# Designing a minibinder for a bacterial RimI-like enzyme

The target is a bacterial ribosomal protein S18 acetylase RimI-like enzyme.

Target sequence: MIKIVKATIKNLFEVAPLFDQYRVFYKQESDIEGARMFLTERLNKNESIIFLAYYQNKPAGFVQLYPMFSSVSMQHSYVLNDLFVEEVFRNKQIGGALLGKAKEFCLANRAKGLALETDVDNPAQKLYEKLNWVKDVDCFHYFWTAK

Starting binder sequence: SMSLEEFYRSFVREVEEYLRSGKASPKAEKQFKEFLKFLKYLKESGISDEEIRETMESFLRYLKNQ

Here is the predicted structure of the unmutated complex.
């Protein structure tokens, strides 16, 4: 049984280990205390929305959305920045459930939509396409490092 | 209503009793110490007493369900 909640401060002790695992997957060093502080600050400042999934009452995964805007359409939107399901809970439709909850949130808030970026070889692409995300092939993504 | 300080002392007693029960995960004592640091951070960050109380309740459930 999958249960998904919109996380608040009280849930962050459960979210932070999942967020830390997500970061380690992306080759960062483990820092659970830093994760708790980062996530607390995002929620306290209303800078993100987090959905936490439980499988059989155990924390199993999360998704984090960041607010965004489209200037051209003059609409609010969201970026699905993080999606993570702990390895032992994969193949139980938790990722799809989290994506569904994020879509419901966007619809309830009348957002333009929900954007994401993923590595070109990430197998999650099949899940996104099954759930009607459309791949954008017309744009370059540029990044400048502030050093 | 019960003050946050009274609630905190009751919470600490309940966690410590659970840690001594023999039912706790091998990691539970370390997790509790880390959680107390987190509570201090939350108080210093201006998080409401209601949210701090809810966070203690959530931790106790987490500890007992792992």
């Amino acid at each position: 049984m999958i249960k998904i909640v919109k996380a608040t401060i009280k849930n962050l002790f459960e979210v932070a280990p999942l967020f830390d695992q997500y970061r380690v997957f992306y080759k960062q060093e483990s820092d659970i205390e830093g994760a708790r502080m980062f996530l607390t600050e995002r929620l306290n400042k209303n800078e993100s929305i987090i959905f936490l999934a439980y499988y059989q009452n155990k924390p199993a995964g999360f998704v984090q959305l960041y607010p965004m805007f489209s200037s051209v359409s003059m609409q609010h939107s969201y970026v699905l920045n993080d999606l993570f399901v702990e390895e032992v809970f994969r193949n139980k439709q938790i990722g799809g459930a989290l994506l569904g909850k994020a879509k419901e949130f966007c619809l309830a808030n009348r957002a333009k939509g929900l954007a994401l970026e993923t590595d070109v070889d990430n197998p999650a692409q099949k899940l996104y396409e099954k759930l009607n995300w459309v791949k954008d092939v017309d744009c370059f993504h540029y990044f400048w490092t502030a050093k | 209503s019960m003050s946050l300080e009274e609630f905190y002392r009751s919470f600490v007693r309940e966690v410590e009793e659970y840690l001594r029960s023999g039912k706790a995960s091998p990691k539970a004592e370390k997790q509790f110490k880390e959680f107390l640091k987190f509570l201090k951070y939350l108080k210093e960050s201006g998080i409401s007493d209601e949210e701090i109380r809810e966070t203690m309740e959530s931790f106790l459930r987490y500890l007992k369900n792992q």

All structures and binding outcomes here are computed predictions, with none measured in the laboratory.

## Around the target's I9 and K10

Q: Is predicted binding lost with the binder mutations T55→A/L63→I?

A: No, it's gained. In the binder's third helix, T55 rests against the target's K10, whereas alanine only grazes it. Position 63 has no lasting target contact with either side chain. A smaller residue at 55 may let the helix settle more comfortably, but this trial cannot separate the mutations. Both are kept in the parent, the best design so far.

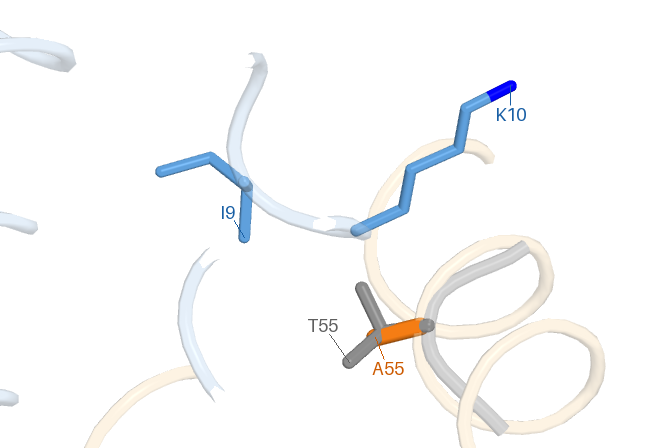
T55→A beside the target's I9 and K10, with the old side chain gray, the new one orange and target residues blue. The close-ups each come from a single predicted structure, whose polar contacts are dashed; some don't hold up in repeat predictions, and the text doesn't count them.

Q: Is predicted binding gained or reduced with L42→Y?

A: Greatly reduced. L42, in the binder's second helix, makes a hydrophobic contact with the target's I9. With tyrosine, the complex cannot be modelled reliably, suggesting that the larger ring and its hydroxyl fit poorly here. Leucine stays.

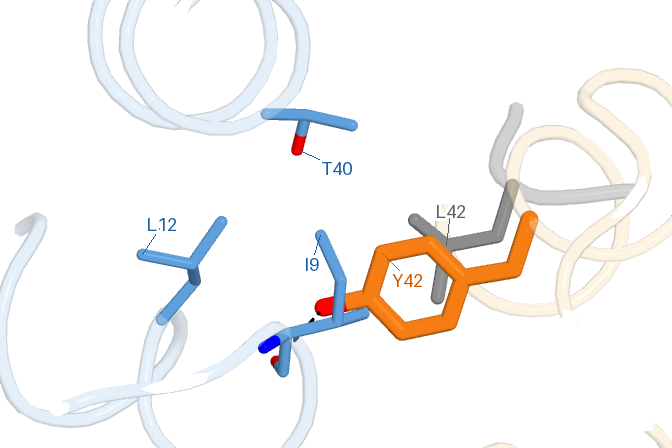
L42→Y with the target's I9, L12 and T40.

Q: Is the E51→P variant predicted to bind less well than the parent?

A: Yes, weaker binding is predicted. Proline still meets the target's I9, as glutamate does, but the binder's loop residue I47 loses its contact with I9. Proline's constrained backbone may shift the third helix and the loop leading into it. E51 stays.

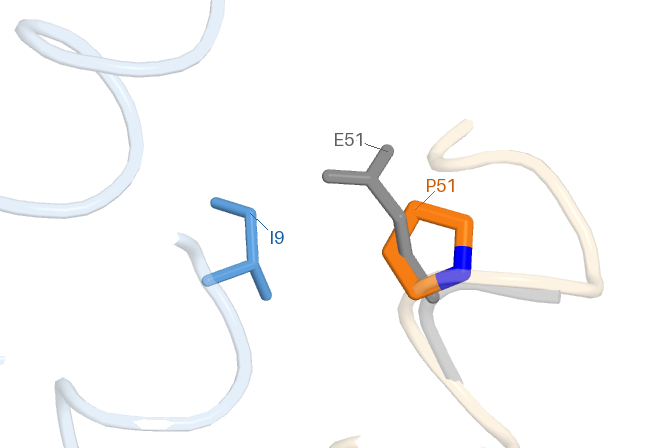
E51→P beside the target's I9.

## The third helix near the target's F13 and E14

Q: Where does Y62→M stand relative to the parent in predicted binding?

A: Ahead of it. Methionine lies against the target's F13 and E14, just as tyrosine does, and the binder's E34 now reaches F13 too. A flexible hydrophobic chain may mould around F13 more easily than a rigid ring. The parent now carries T55→A/Y62→M/L63→I.

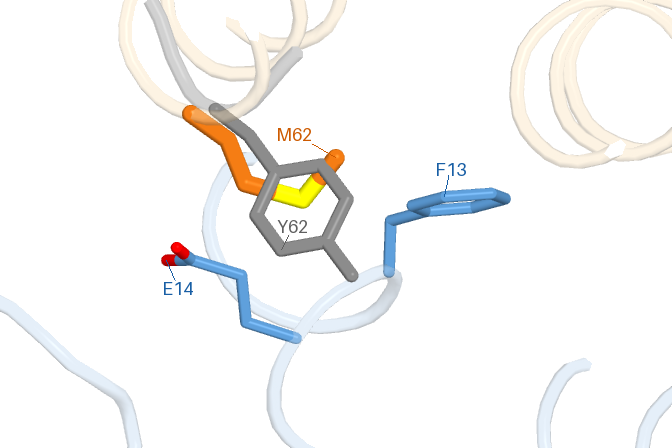
Y62→M with the target's F13 and E14.

Q: Is predicted binding lost with L60→K/R61→N?

A: No, it's preserved. Position 60 makes no persistent target contact before or after. The binder's R61 sits near the target's K10, also positive, and asparagine removes that pairing. Relieving the repulsion might seem helpful, but the two mutations together bring no clear gain, and neither is kept.

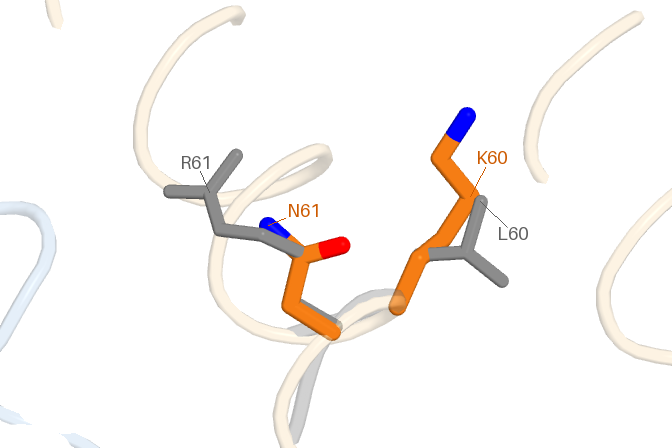
L60→K/R61→N, with no target residue near enough to draw.

## The first and second helices

Q: Is predicted binding gained or reduced with E29→P?

A: Reduced. Neither residue holds a contact with the target, so contacts do not explain the decline. Proline lacks a backbone NH for helical hydrogen bonding and may disturb the second helix, which carries much of the interface. E29 stays.

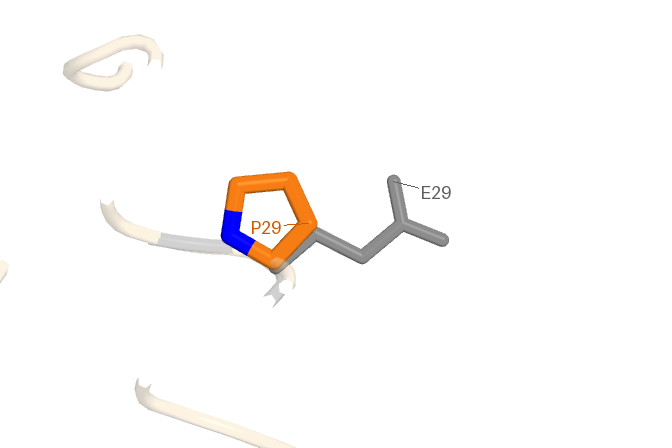
E29→P, with no target residue within drawing range.

Q: Is R20→A/E29→P expected to bind less well than the parent?

A: Yes, weaker binding is expected. Position 20, in the first helix, and position 29 both stay clear of the target before and after. Since E29→P alone also does worse, proline is the likely cause, and R20→A does not rescue it. Both are discarded.

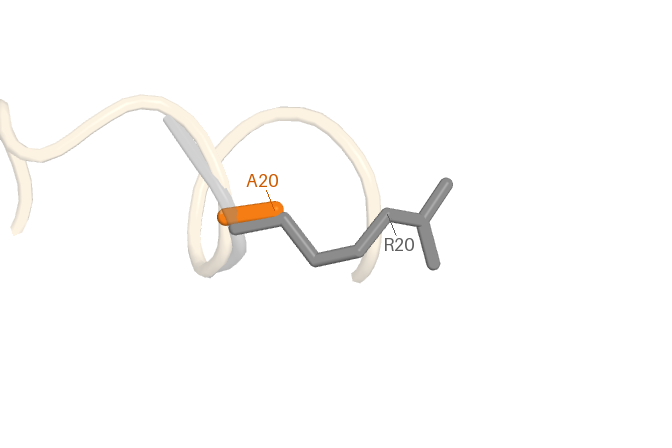
R20→A, with no target residue close enough to show.

## Facing the target's M37, T40 and F13

Q: Where does Y41→F/E51→D stand against the parent in predicted binding?

A: Far behind. The parent's Y41, in the second helix, lies against the target's M37 and T40 and hydrogen-bonds to the M37 backbone. Phenylalanine keeps the packing but, lacking the hydroxyl, loses the bond. Meanwhile, shortening E51 to aspartate leaves only a glancing contact with the target's I9. Either loss could matter, and neither mutation is kept.

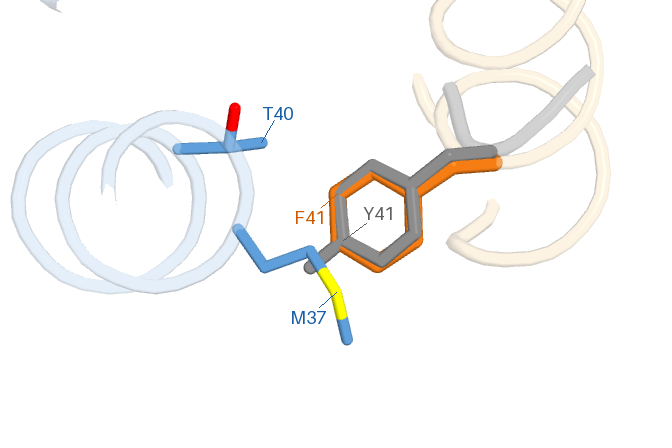
Y41→F with the target's M37 and T40.

Q: Is predicted binding lost with F59→Q?

A: Yes, it declines sharply. F59, in the third helix, sets its ring against the target's F13. Glutamine still reaches F13, but the binder's Q31 loses contact with that residue, and its S58 no longer nestles against the target's K10. A polar amide is probably a poor substitute for a ring that supports the surrounding interface. F59 stays.

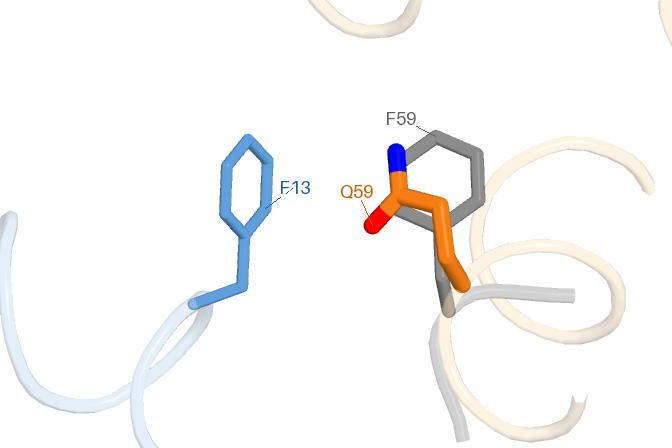
F59→Q beside the target's F13.

Q: Is predicted binding gained or reduced with E34→R/F35→T?

A: Greatly reduced. Both second-helix residues touch the target's F13 in the parent, and E34 also forms a salt bridge with the target's R36. The variant has no dependable modelled placement. Arginine would face a like charge and threonine would offer much less hydrophobic surface, so either could be responsible. The parent is unchanged.

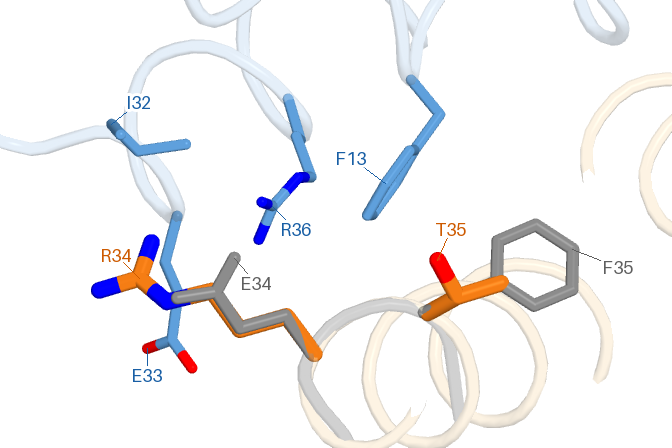
E34→R/F35→T laid onto the parent's pose, with the target's F13, I32, E33 and R36.

## Outside the contact surface

Q: Is the K30→Q variant predicted to bind less well than the parent?

A: No, comparable binding is predicted. Although position 30 belongs to the second helix, neither side chain engages the target consistently. Its positive charge appears dispensable, but with no gain, the parent keeps lysine.

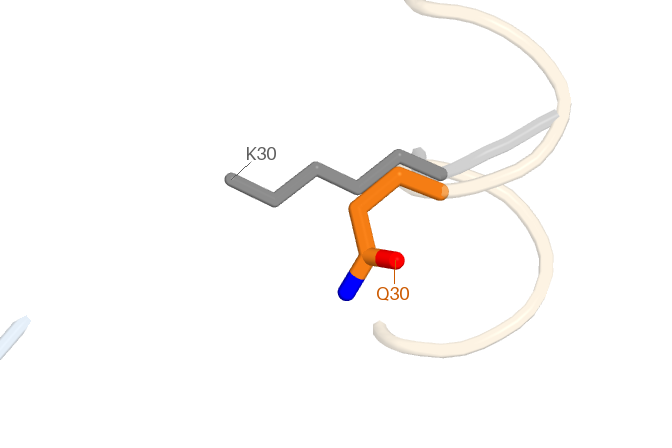
K30→Q, with no target residue near enough to appear.

Q: Where does S3→T stand relative to the parent in predicted binding?

A: Level with it. This conservative mutation adds a methyl group in the binder's N-terminal loop, where neither residue has a lasting target contact. S3 stays.

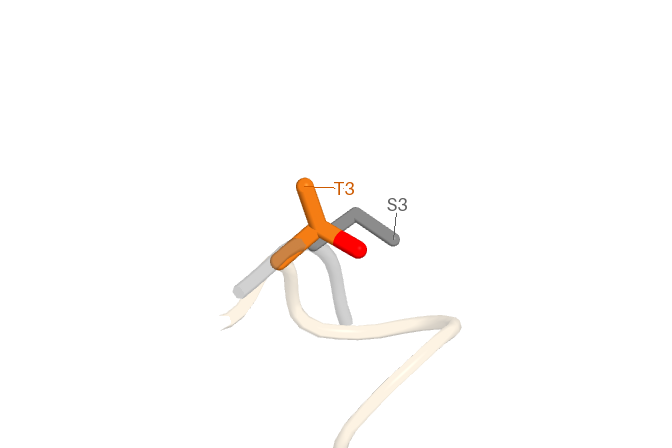
S3→T, with no target residue in range.

## The binder's aromatic residues at the interface

Q: Is predicted binding lost with Y41→G/F59→M?

A: Yes, it falls steeply, and the variant's position on the target is uncertain. Glycine removes the side chain that covers the target's M37 and T40 and bonds to the M37 backbone, and it may also loosen the helix. Methionine replaces the ring facing the target's F13. Their separate effects are unknown, and both are discarded.

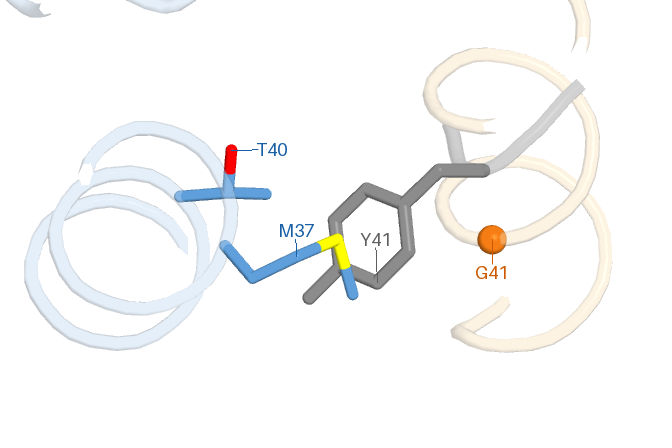
Y41→G with the target's M37 and T40.

Q: Is predicted binding gained or reduced with F35→I/Y41→L?

A: Greatly reduced, with no trustworthy model of the complex. The parent's rings at 35 and 41 meet the target's F13 and its M37 and T40, respectively. Both replacements are hydrophobic, but they are smaller and branched, and leucine cannot reproduce tyrosine's hydrogen bond. Hydrophobicity alone seems insufficient at one or both sites, so the rings stay.

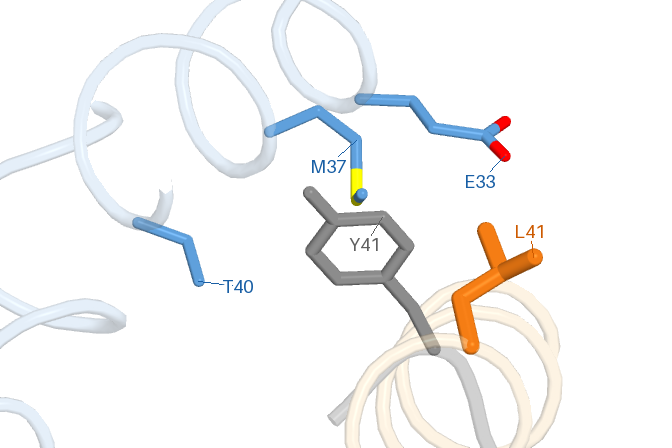
Y41→L with the target's E33, M37 and T40.

## Facing the target's E33, I9 and K10

Q: Is K37→S/A55→V expected to bind less well than the parent?

A: Yes, much weaker binding is expected. Serine gives up the salt bridge from the binder's K37 to the target's E33. Valine presses on the target's I9 and K10, where alanine only brushes K10. Meanwhile, the binder's I47 loses the target's I9 and N44, and its E51 loses I9 as well. Valine may prop the surfaces apart, consistent with the earlier gain when similarly branched threonine gives way to alanine, though neither trial isolates position 55. Neither mutation is kept.

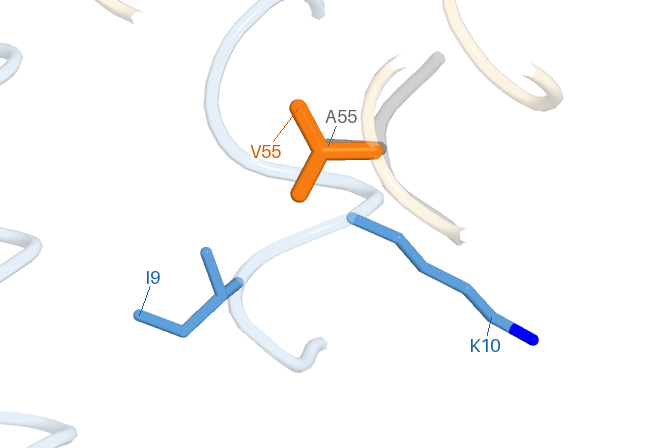
A55→V beside the target's I9 and K10.

## The first helix

Q: Where does F7→Y stand against the parent in predicted binding?

A: About level. Neither ring maintains contact with the target, and the binder seems to tolerate the added hydroxyl. F7 stays.

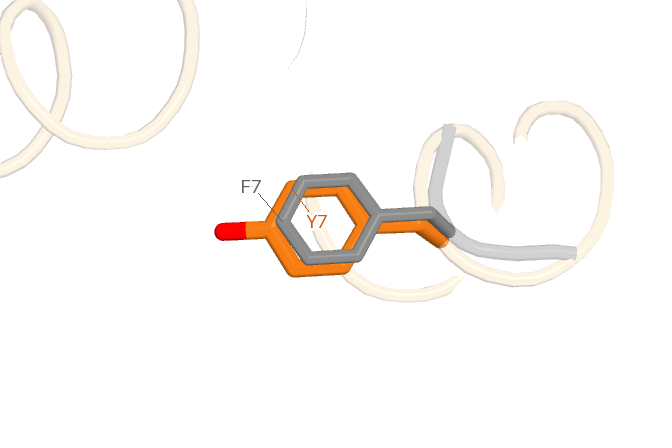
F7→Y, with no target residue close enough to include.

## What this target wants from a binder

The best design overall carries T55→A/Y62→M/L63→I. It is predicted to bind far better than the starting design, and its interface is modelled with confidence.

Final binder sequence: SMSLEEFYRSFVREVEEYLRSGKASPKAEKQFKEFLKFLKYLKESGISDEEIREAMESFLRMIKNQ

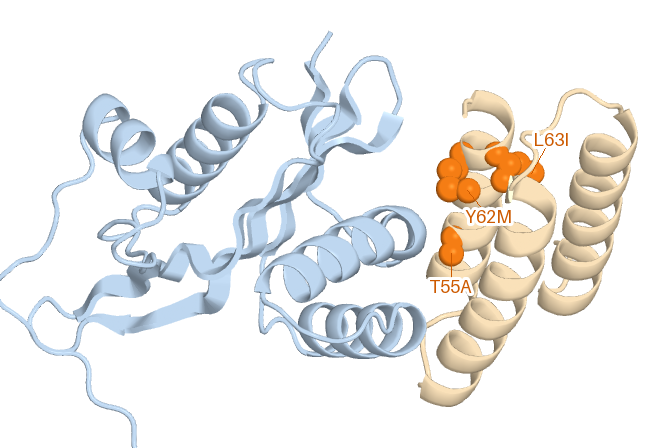
The whole final complex, with the target pale blue, the binder pale orange and side chains that differ from the start shown as orange spheres.

The predictions favor a close hydrophobic fit around the target's F13, using the binder's aromatic F35 and F59 and flexible M62, flanked by Q31 and E34. At the target's I9, they favor leucine at binder position 42, supported by I47 and E51. Beside the target's K10, a small residue at 55 appears to suit, while the binder's E54 and S58 make contact, with S58 bonding to the K10 backbone.

Along the second helix, the favored design keeps Y41, with its ring against the target's M37 and T40 and its hydrogen bond to the M37 backbone. The binder's acidic E34 and basic K37 pair with the target's R36 and E33, respectively, and its F38 lies against R36. The evidence for positions 34, 35, 37, 41 and 55 comes from paired mutations, so their individual importance is less certain.

The predictions argue against tyrosine at 42, glutamine at 59, proline at 29 or 51 and, more tentatively, added bulk at 55 or loss of the rings at 35 and 41. Mild substitutions outside the interface, at 3, 7 and 30, leave predicted binding about the same.